Side-chain substitutions in a minibinder against a DUF3299 domain-containing protein

The starting design is a 70-residue minibinder that lays two helices and their connecting loop against a DUF3299 domain-containing protein from a Flavobacteriales bacterium. All structures and binding effects described here are predicted by computation, not measured in a laboratory.

Target sequence: MTKYLIIFLFLFTKTAIAQEEIDWNTLSDVEFTDVYMEEVDEYFLYPHFGPTIRQLAGKKVKIRGFVLAIDPTENYYILSKGPFSSCFFCGVGGPETIVELEMKSSKEVFIMDEVATITGILKLNSDDIYQCNYILQDAEVYLRE

Starting design: PSLEEQALETIDSIEESEYVIDISSQLIEAWAGTNKNAALSIKIHRDRQIEKLPEKRERLADLLEAIAKQ

A model of the two together, with the target as the first chain:
Amino acid sequence: MTKYLIIFLFLFTKTAIAQEEIDWNTLSDVEFTDVYMEEVDEYFLYPHFGPTIRQLAGKKVKIRGFVLAIDPTENYYILSKGPFSSCFFCGVGGPETIVELEMKSSKEVFIMDEVATITGILKLNSDDIYQCNYILQDAEVYLRE
Amino acid sequence: PSLEEQALETIDSIEESEYVIDISSQLIEAWAGTNKNAALSIKIHRDRQIEKLPEKRERLADLLEAIAKQ
Repeated sequence: MTKYLIIFLFLFTKTAIAQEEIDWNTLSDVEFTDVYMEEVDEYFLYPHFGPTIRQLAGKKVKIRGFVLAIDPTENYYILSKGPFSSCFFCGVGGPETIVELEMKSSKEVFIMDEVATITGILKLNSDDIYQCNYILQDAEVYLRE
Repeated sequence: PSLEEQALETIDSIEESEYVIDISSQLIEAWAGTNKNAALSIKIHRDRQIEKLPEKRERLADLLEAIAKQ
């Protein structure tokens, strides 16, 4: 009995951390190079994702940040490390400081700079110039503050 | 809904489009040098709102004309 309980607890603890809680330091595990894109005649920052963030790709994670309510009627939101209302326009944010939200439901309505923890499937985007480098797919509210 | 109620709803819809365009334009400018993917994604959403505005403004003008004829 006791030895099986210890084995069960050991196995349970290994599986209990399957949902990954990540922060903006984890999302900073990326470096960028300038790449010229002929189709739009522009230079873009191409992401070189580090080993920590690559291990999280395709996993369900949760991230706390400021919700940028860009177009609520089109369900278009971005989760940001910093608020729109502070020194956002001081040029302090690169691609690693925002996450595009693909909300699972259109029934979640946010106001600008609302603080929330969002859960979703982490996608690393290096090849679609029309989306952020970080995307949460099937995104849901975990906690609203 | 009355013509007056429809006109108020149309005014609200125009103001919302103007909000989206304003916020989007600020973010596009802020990210133009540091996050062009985000700037481009937001520009798509802003441009949709810009395209919708003439129809909304025409609808409001039509509603106001109808109210004046009552």

The binder's first helix rests on a hydrophobic patch that includes the target's Leu68, Ile70 and Phe84, and its loop lies beside the target's Gly93 and Gly94. The second helix crosses the target's aromatic Phe44, Tyr130 and Tyr76 to reach the acidic Asp71 and Glu74. Each trial modifies the running best, initially the starting design, and is compared with it.

Trial 1. Q: What would you expect Lys36→Ala to do to the strength of binding, if anything? A: Probably little, so the running best stands. At the start of the second helix, lysine forms a salt bridge with the target's Glu42, hydrogen-bonds to the Tyr43 backbone and lies against Tyr43 and Phe44. Alanine keeps only the Phe44 contact, which suggests that the others are dispensable.

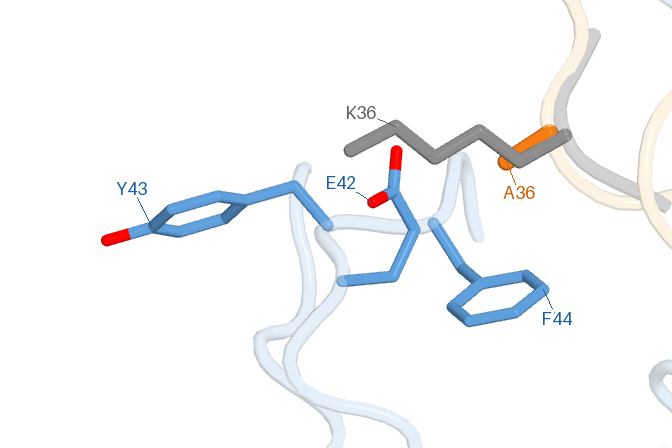
Lys36→Ala beside target Glu42, Tyr43 and Phe44, with the old side chain gray, the new one orange and target residues blue. The close-ups each come from a single predicted structure, whose polar contacts are dashed; the description keeps to bonds found in a majority of the models.

Trial 2. Q: Would Leu27→Glu with Asn37→Leu make the binder better? A: Probably not; it looks far worse, cannot be placed reliably on the target, and is dropped. Leu27, in the first helix, normally meets the target's Ile70 and Phe84, unfavorable neighbors for a charge. Asn37, in the second, hydrogen-bonds to the target backbone at Asp128 and Gln131, which a leucine side chain cannot do. Either substitution could be responsible.

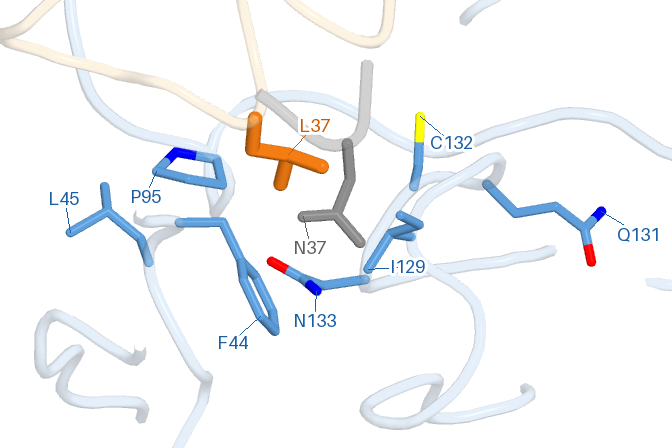
Asn37→Leu near target Phe44, Ile129 and Gln131.

Trial 3. Q: Would you expect Lys52→His to destabilize the complex? A: No, its stability likely stays about the same, and Lys52 remains. This second-helix lysine pairs with the target's Glu74, whereas histidine finds no lasting partner. The salt bridge seems to add little, as is common when water competes for the charges.

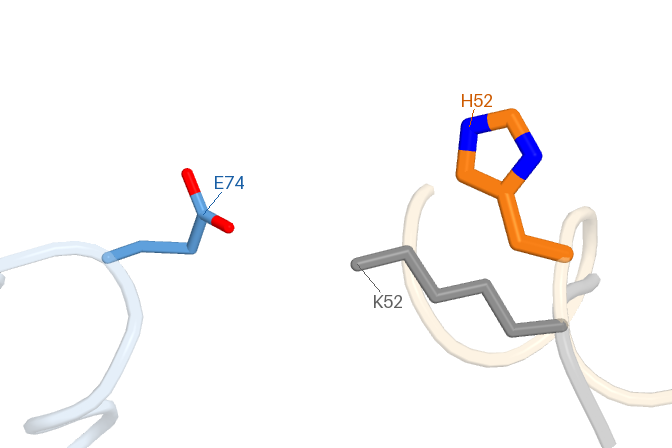
Lys52→His near target Glu74.

Trial 4. Q: Could Ser24→Phe with Leu40→Trp cost the binder some of its grip? A: Yes, the predicted grip loosens greatly, and neither is kept. In the first helix, Ser24 only grazes the target's Ile70, while phenylalanine presses on Ile70 and Asp71. In the second, tryptophan retains leucine's contacts with target Phe44 and Tyr130 but trades Ile129 for the target's Val40. The binder's Val20, Leu27 and Lys36 also lose contacts, suggesting that one or both bulky rings disturb the fit.

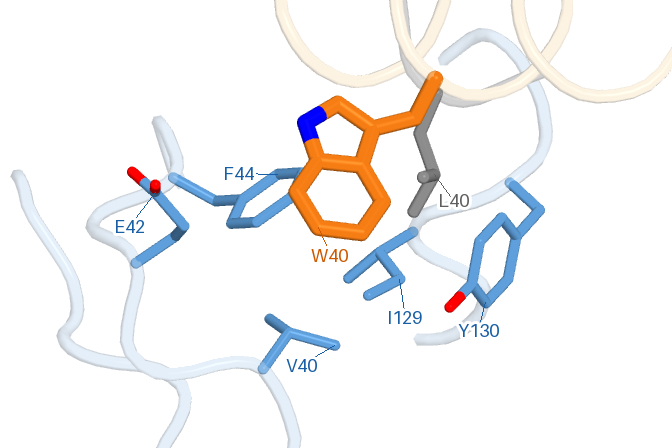
Leu40→Trp among target Val40, Phe44, Ile129 and Tyr130.

Trial 5. Q: Is Ser41→Leu with His45→Met expected to increase affinity? A: No; a large decrease is expected, and the pair is set aside. In the second helix, Ser41 hydrogen-bonds to the target's Tyr76 and the Tyr130 backbone, while His45 leans on Tyr76. The variant has no dependable bound arrangement. Replacing a small hydroxyl-bearing residue with a larger nonpolar one may explain this, but methionine's share cannot be separated.

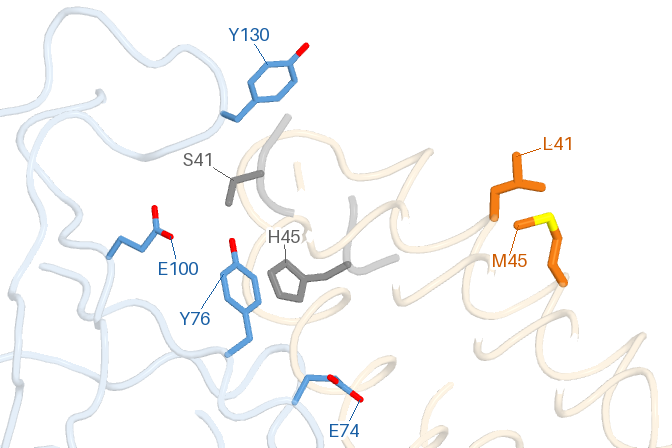
Ser41→Leu and His45→Met, overlaid on the earlier design's pose, near target Glu74, Tyr76 and Tyr130.

Trial 6. Q: What effect, if any, would Leu27→Ile have on binding strength? A: Probably next to none, so leucine stays. Isoleucine keeps the contact with the target's Phe84 but loses Ile70. Another hydrophobic side chain of the same size appears adequate for this patch.

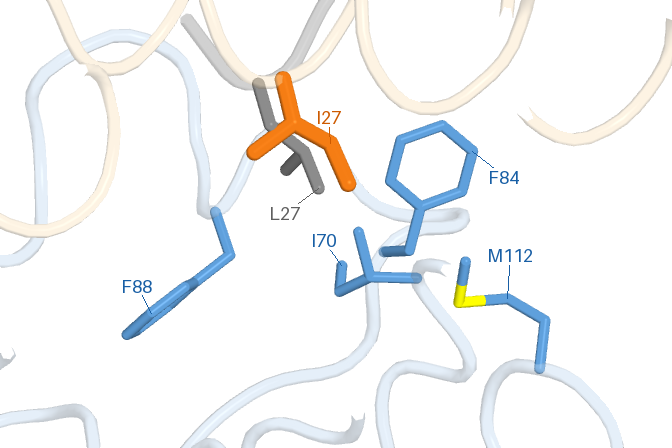
Leu27→Ile beside target Ile70, Phe84, Phe88 and Met112.

Trial 7. Q: Would Gln26→Ala make the binder better? A: Probably not; it looks unchanged and is not adopted. Glutamine in the first helix rests against the target's Phe84, while alanine touches Phe88 instead. The long polar side chain seems unnecessary beside these rings.

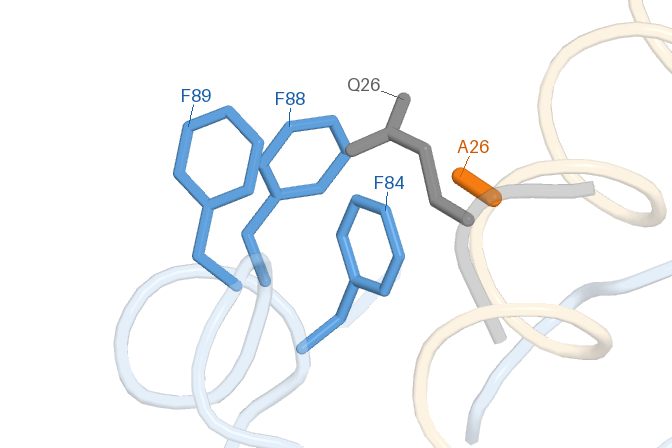
Gln26→Ala near target Phe84, Phe88 and Phe89.

Trial 8. Q: Would you expect Gln26→Ser to destabilize the complex? A: No, stability is likely much the same, and Gln26 remains. Serine touches the target's Phe84, as glutamine does. Together with the alanine result, this suggests that the position tolerates small residues, polar or not.

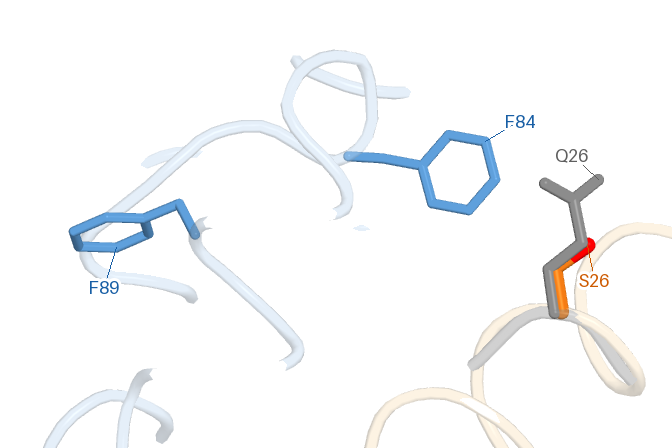
Gln26→Ser near target Phe84 and Phe89.

Trial 9. Q: Could Ile23→Val cost the binder some of its grip? A: No, the modelled grip tightens, and this variant becomes the running best. Isoleucine in the first helix contacts the target's Phe84, whereas valine, one carbon smaller, meets Met112. The shorter hydrophobic branch may let the helix settle more comfortably. Binder Lys36 stops leaning on target Tyr43, but that also happens in trials with no benefit.

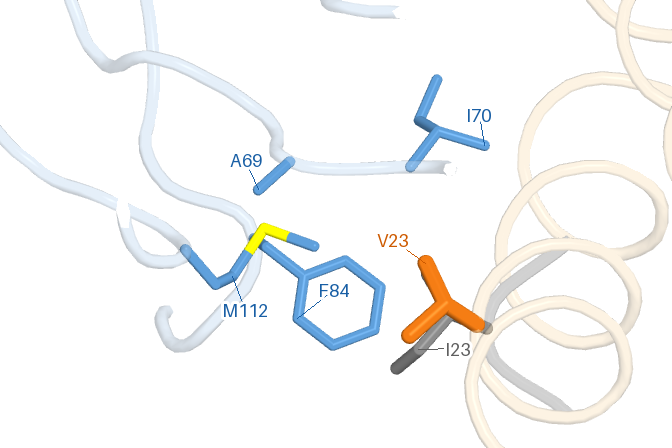
Ile23→Val among target Ala69, Ile70, Phe84 and Met112.

Trial 10. Q: Is Ala30→Lys with Asn37→His expected to increase affinity? A: No; little change is expected, and neither is carried forward. Ala30, late in the first helix, sits against the target's Phe88, while lysine merely brushes Cys90. Histidine gives up asparagine's hydrogen bond to the target's Gln131 backbone but lies against Phe44, Ile129 and Gln131. Binder Lys52 also regains its salt bridge to target Glu74, so gains and losses may cancel.

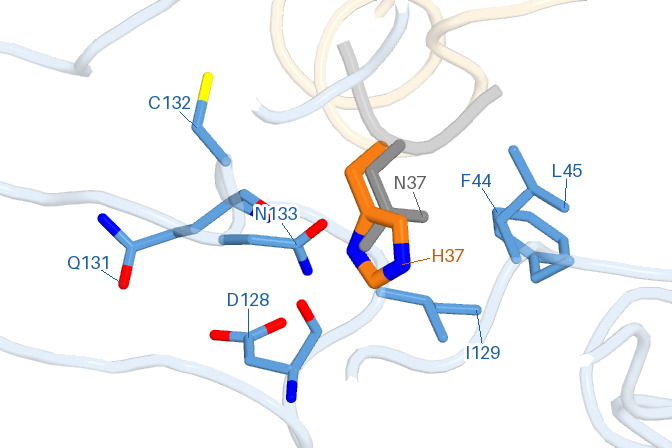
Asn37→His near target Phe44, Ile129 and Gln131.

Trial 11. Q: What would you expect Ile44→Gln to do to binding? A: Probably strengthen it, and Gln44 joins Val23 in the running best. Isoleucine in the second helix lies against the target's Tyr130, which glutamine hardly reaches, while the binder's His45 gains a hydrogen bond to target Glu74. A polar residue may suit this spot or help its neighbor align, though its own contacts do not explain the gain.

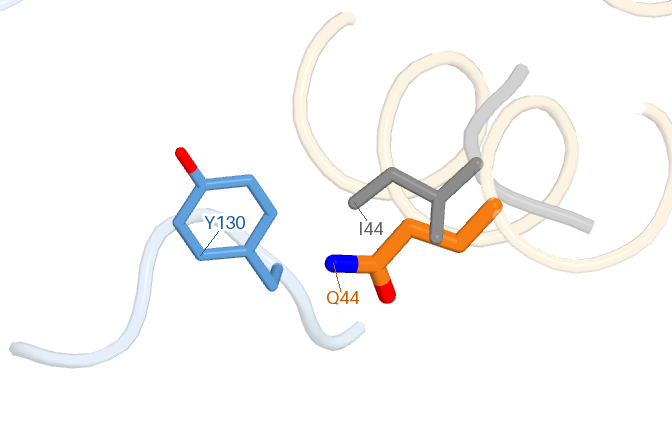
Ile44→Gln beside target Tyr130.

Trial 12. Q: Would Ala30→Asp with Asn37→Gln improve the binder? A: Probably not; it looks worse and is discarded. Ala30 now touches the target's Phe89, and aspartate does too, bringing a charge beside the ring. Glutamine keeps contact with target Phe44 and Ile129 but bonds to the backbone of Leu45 instead of Asp128 and Gln131. Binder His45 also loses its bond to Glu74. Either the charge or the longer amide could be the cause.

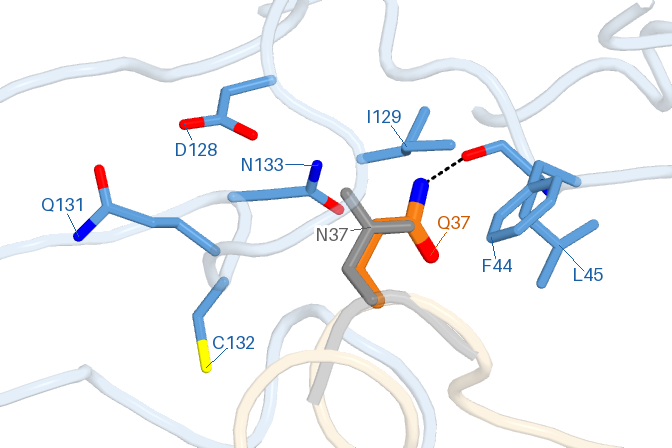
Asn37→Gln near target Phe44, Leu45, Asp128 and Gln131.

Trial 13. Q: Would you expect Lys36→Pro to destabilize the complex? A: Yes, it is likely destabilized, so lysine stays. Proline touches the target's Leu45 in place of Glu42, Tyr43 and Phe44, and the binder's Asn37 lets go of target Asp128 and Ile129 while bonding to the Leu45 backbone. Since alanine sheds the salt bridge harmlessly, the likelier cause is proline's rigid ring reshaping the start of the helix.

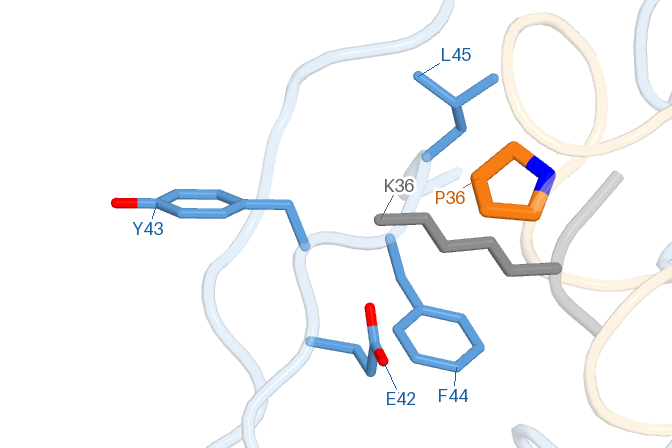
Lys36→Pro beside target Glu42, Tyr43, Phe44 and Leu45.

Trial 14. Q: Could Val20→Tyr loosen the binder's grip? A: No, the predicted grip stays about as before, and valine remains. Valine in the first helix touches the target's Asp71, whereas tyrosine reaches Ala69 and Pro72. The binder's Glu16, Tyr19 and Leu27 lose contacts with target Thr73, Ala69 and Ile70, respectively, perhaps offsetting what the ring adds.

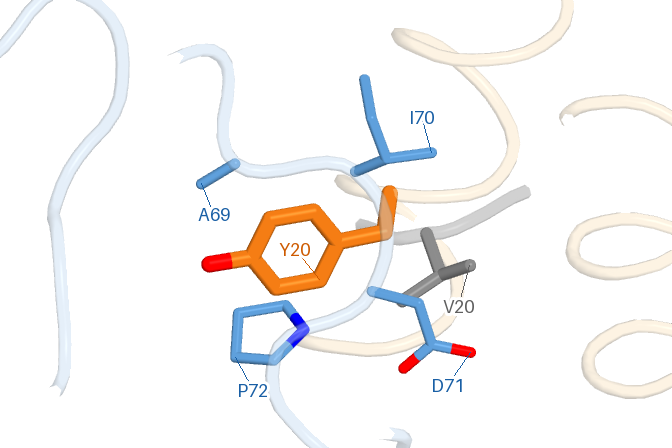
Val20→Tyr near target Ala69, Asp71 and Pro72.

Trial 15. Q: Is Ser41→Trp expected to increase affinity? A: No; a decrease is expected, and serine is retained. Tryptophan spreads over the target's Ile98, Tyr130, Gln131 and Cys132 and bonds to the backbone of Ile129 and Gln131. However, serine's bonds to Tyr76 and Tyr130 disappear, as do binder Lys36's polar links to target Glu42 and Tyr43. A small polar residue seems to fit better, consistent with trial 5.

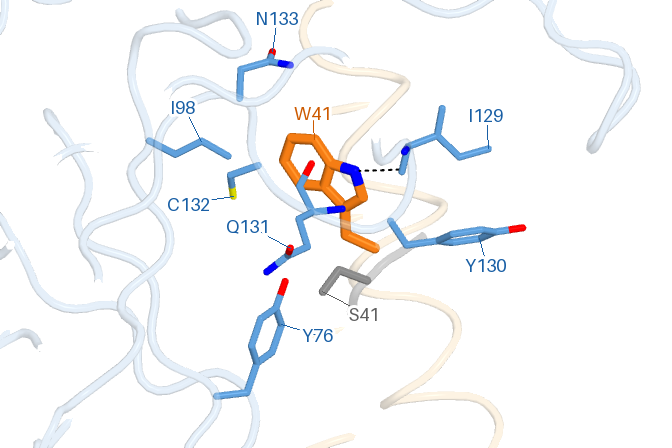
Ser41→Trp among target Tyr76, Ile98, Tyr130 and Gln131.

Trial 16. Q: What, if anything, would His45→Phe do to binding strength? A: Probably very little, so histidine stays. Phenylalanine cannot keep the hydrogen bond to the target's Glu74, but it still lies against Glu74 and Tyr76 and also reaches Asp71. A flat ring's packing may make up for the missing bond.

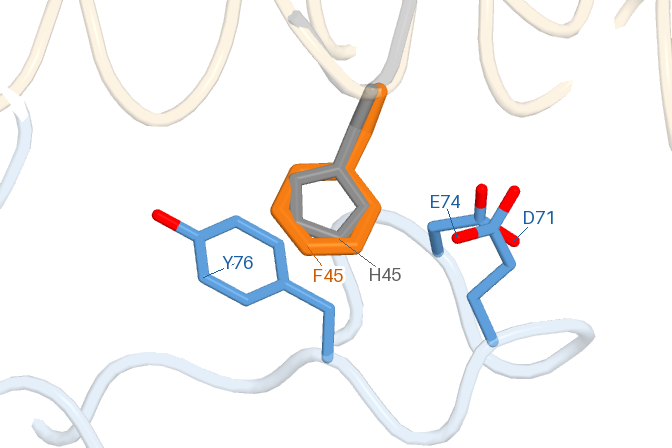
His45→Phe beside target Asp71, Glu74 and Tyr76.

Trial 17. Q: Would Val20→His make the binder better? A: Probably not; it looks unchanged, and the running best stands. Histidine leaves the target's Asp71 for Ala69 and Pro72 and hydrogen-bonds to the backbone of Ala69 and Ile70. As with tyrosine, the binder's Glu16, Tyr19 and Leu27 lose contacts, so a ring here appears to exchange one set of interactions for another.

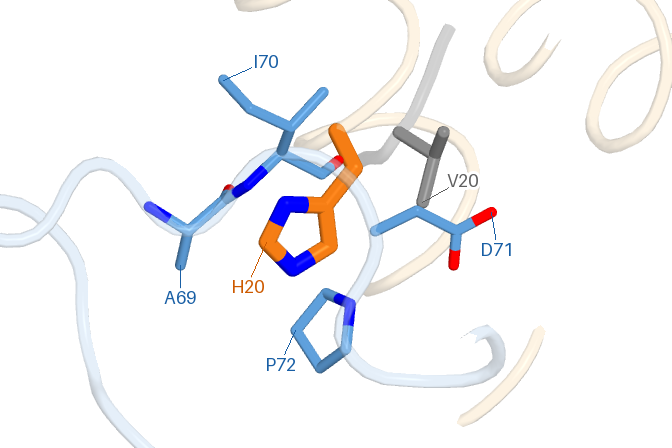
Val20→His near target Ala69, Ile70, Asp71 and Pro72.

Trial 18. Q: Would you expect Asn35→Met with Gln49→His to destabilize the complex? A: No, the complex is likely stabilized, and both enter the running best. In the loop, methionine loses asparagine's bond to the target's Gly93 backbone but offers Gly94 and Ile98 a more hydrophobic partner. In the second helix, histidine keeps glutamine's hydrogen bond to target Asp71, adds one to Thr73 and nestles against both. Binder His45 also gains a bond to Asp71. Either substitution, or both, may supply the benefit.

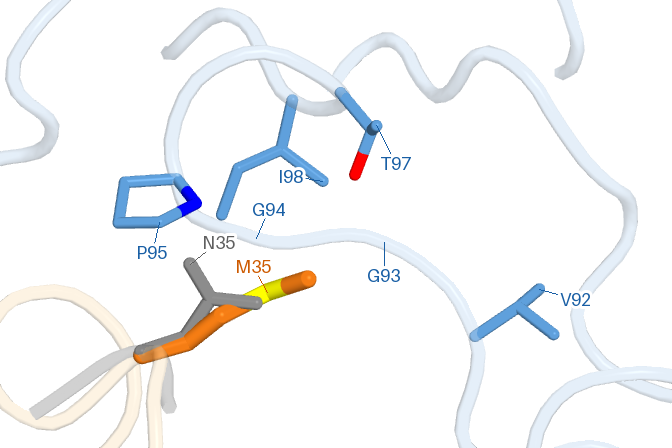
Asn35→Met near target Gly93, Gly94, Pro95 and Ile98.

Trial 19. Q: Could His45→Glu cost the binder some of its grip? A: Yes, the computed grip loosens greatly, so histidine is kept. His45 hydrogen-bonds to the target's Asp71 and Glu74 and rests on Tyr76, while the glutamate variant yields no trustworthy placement. Removing the ring and putting a negative charge beside these acidic residues probably replaces favorable contacts with repulsion.

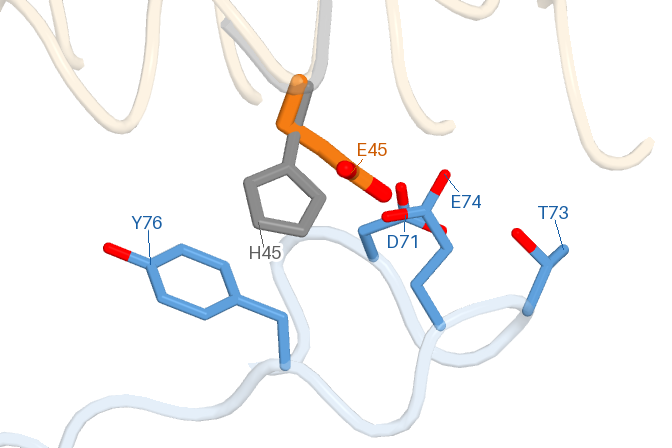
His45→Glu, overlaid on the earlier design's pose, near target Asp71, Glu74 and Tyr76.

The best design overall carries Ile23→Val, Asn35→Met, Ile44→Gln and Gln49→His. It is predicted to be far better than the starting design, and its interface is modelled with confidence.

Final design: PSLEEQALETIDSIEESEYVIDVSSQLIEAWAGTMKNAALSIKQHRDRHIEKLPEKRERLADLLEAIAKQ

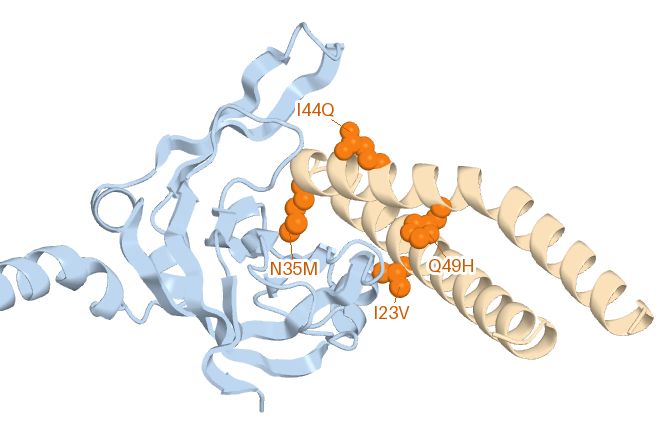
The whole final complex, with the target pale blue, the binder pale orange and side chains that differ from the start as orange spheres.

Along the binder's first helix, the predictions favor hydrophobic side chains: a compact Val23 against the target's Met112, leucine or isoleucine at position 27 against Phe84, and Trp31, never varied here, against Leu68 and Ile98. Binder positions 20, 26 and 52 tolerate the alternatives tried, and position 36 accepts lysine or alanine.

In the second helix, they favor keeping Asn37 and Leu40 against the target's Phe44 and Ile129, a small hydrogen-bonding Ser41 beside target Tyr76, and polar glutamine over isoleucine at position 44. Facing the target's Asp71 and Glu74, position 45 does well with a histidine or phenylalanine ring. The binder's His49 beside target Asp71 and Thr73, and its loop residue Met35 beside target Ile98, are favored as a pair.

The predictions argue against proline at binder position 36, bulk at 41 and especially a negative charge at 45. Large rings at 24 and 40, and acidic residues at 27 or 30 combined with a replacement for Asn37, also fare poorly, although that evidence comes only from paired substitutions.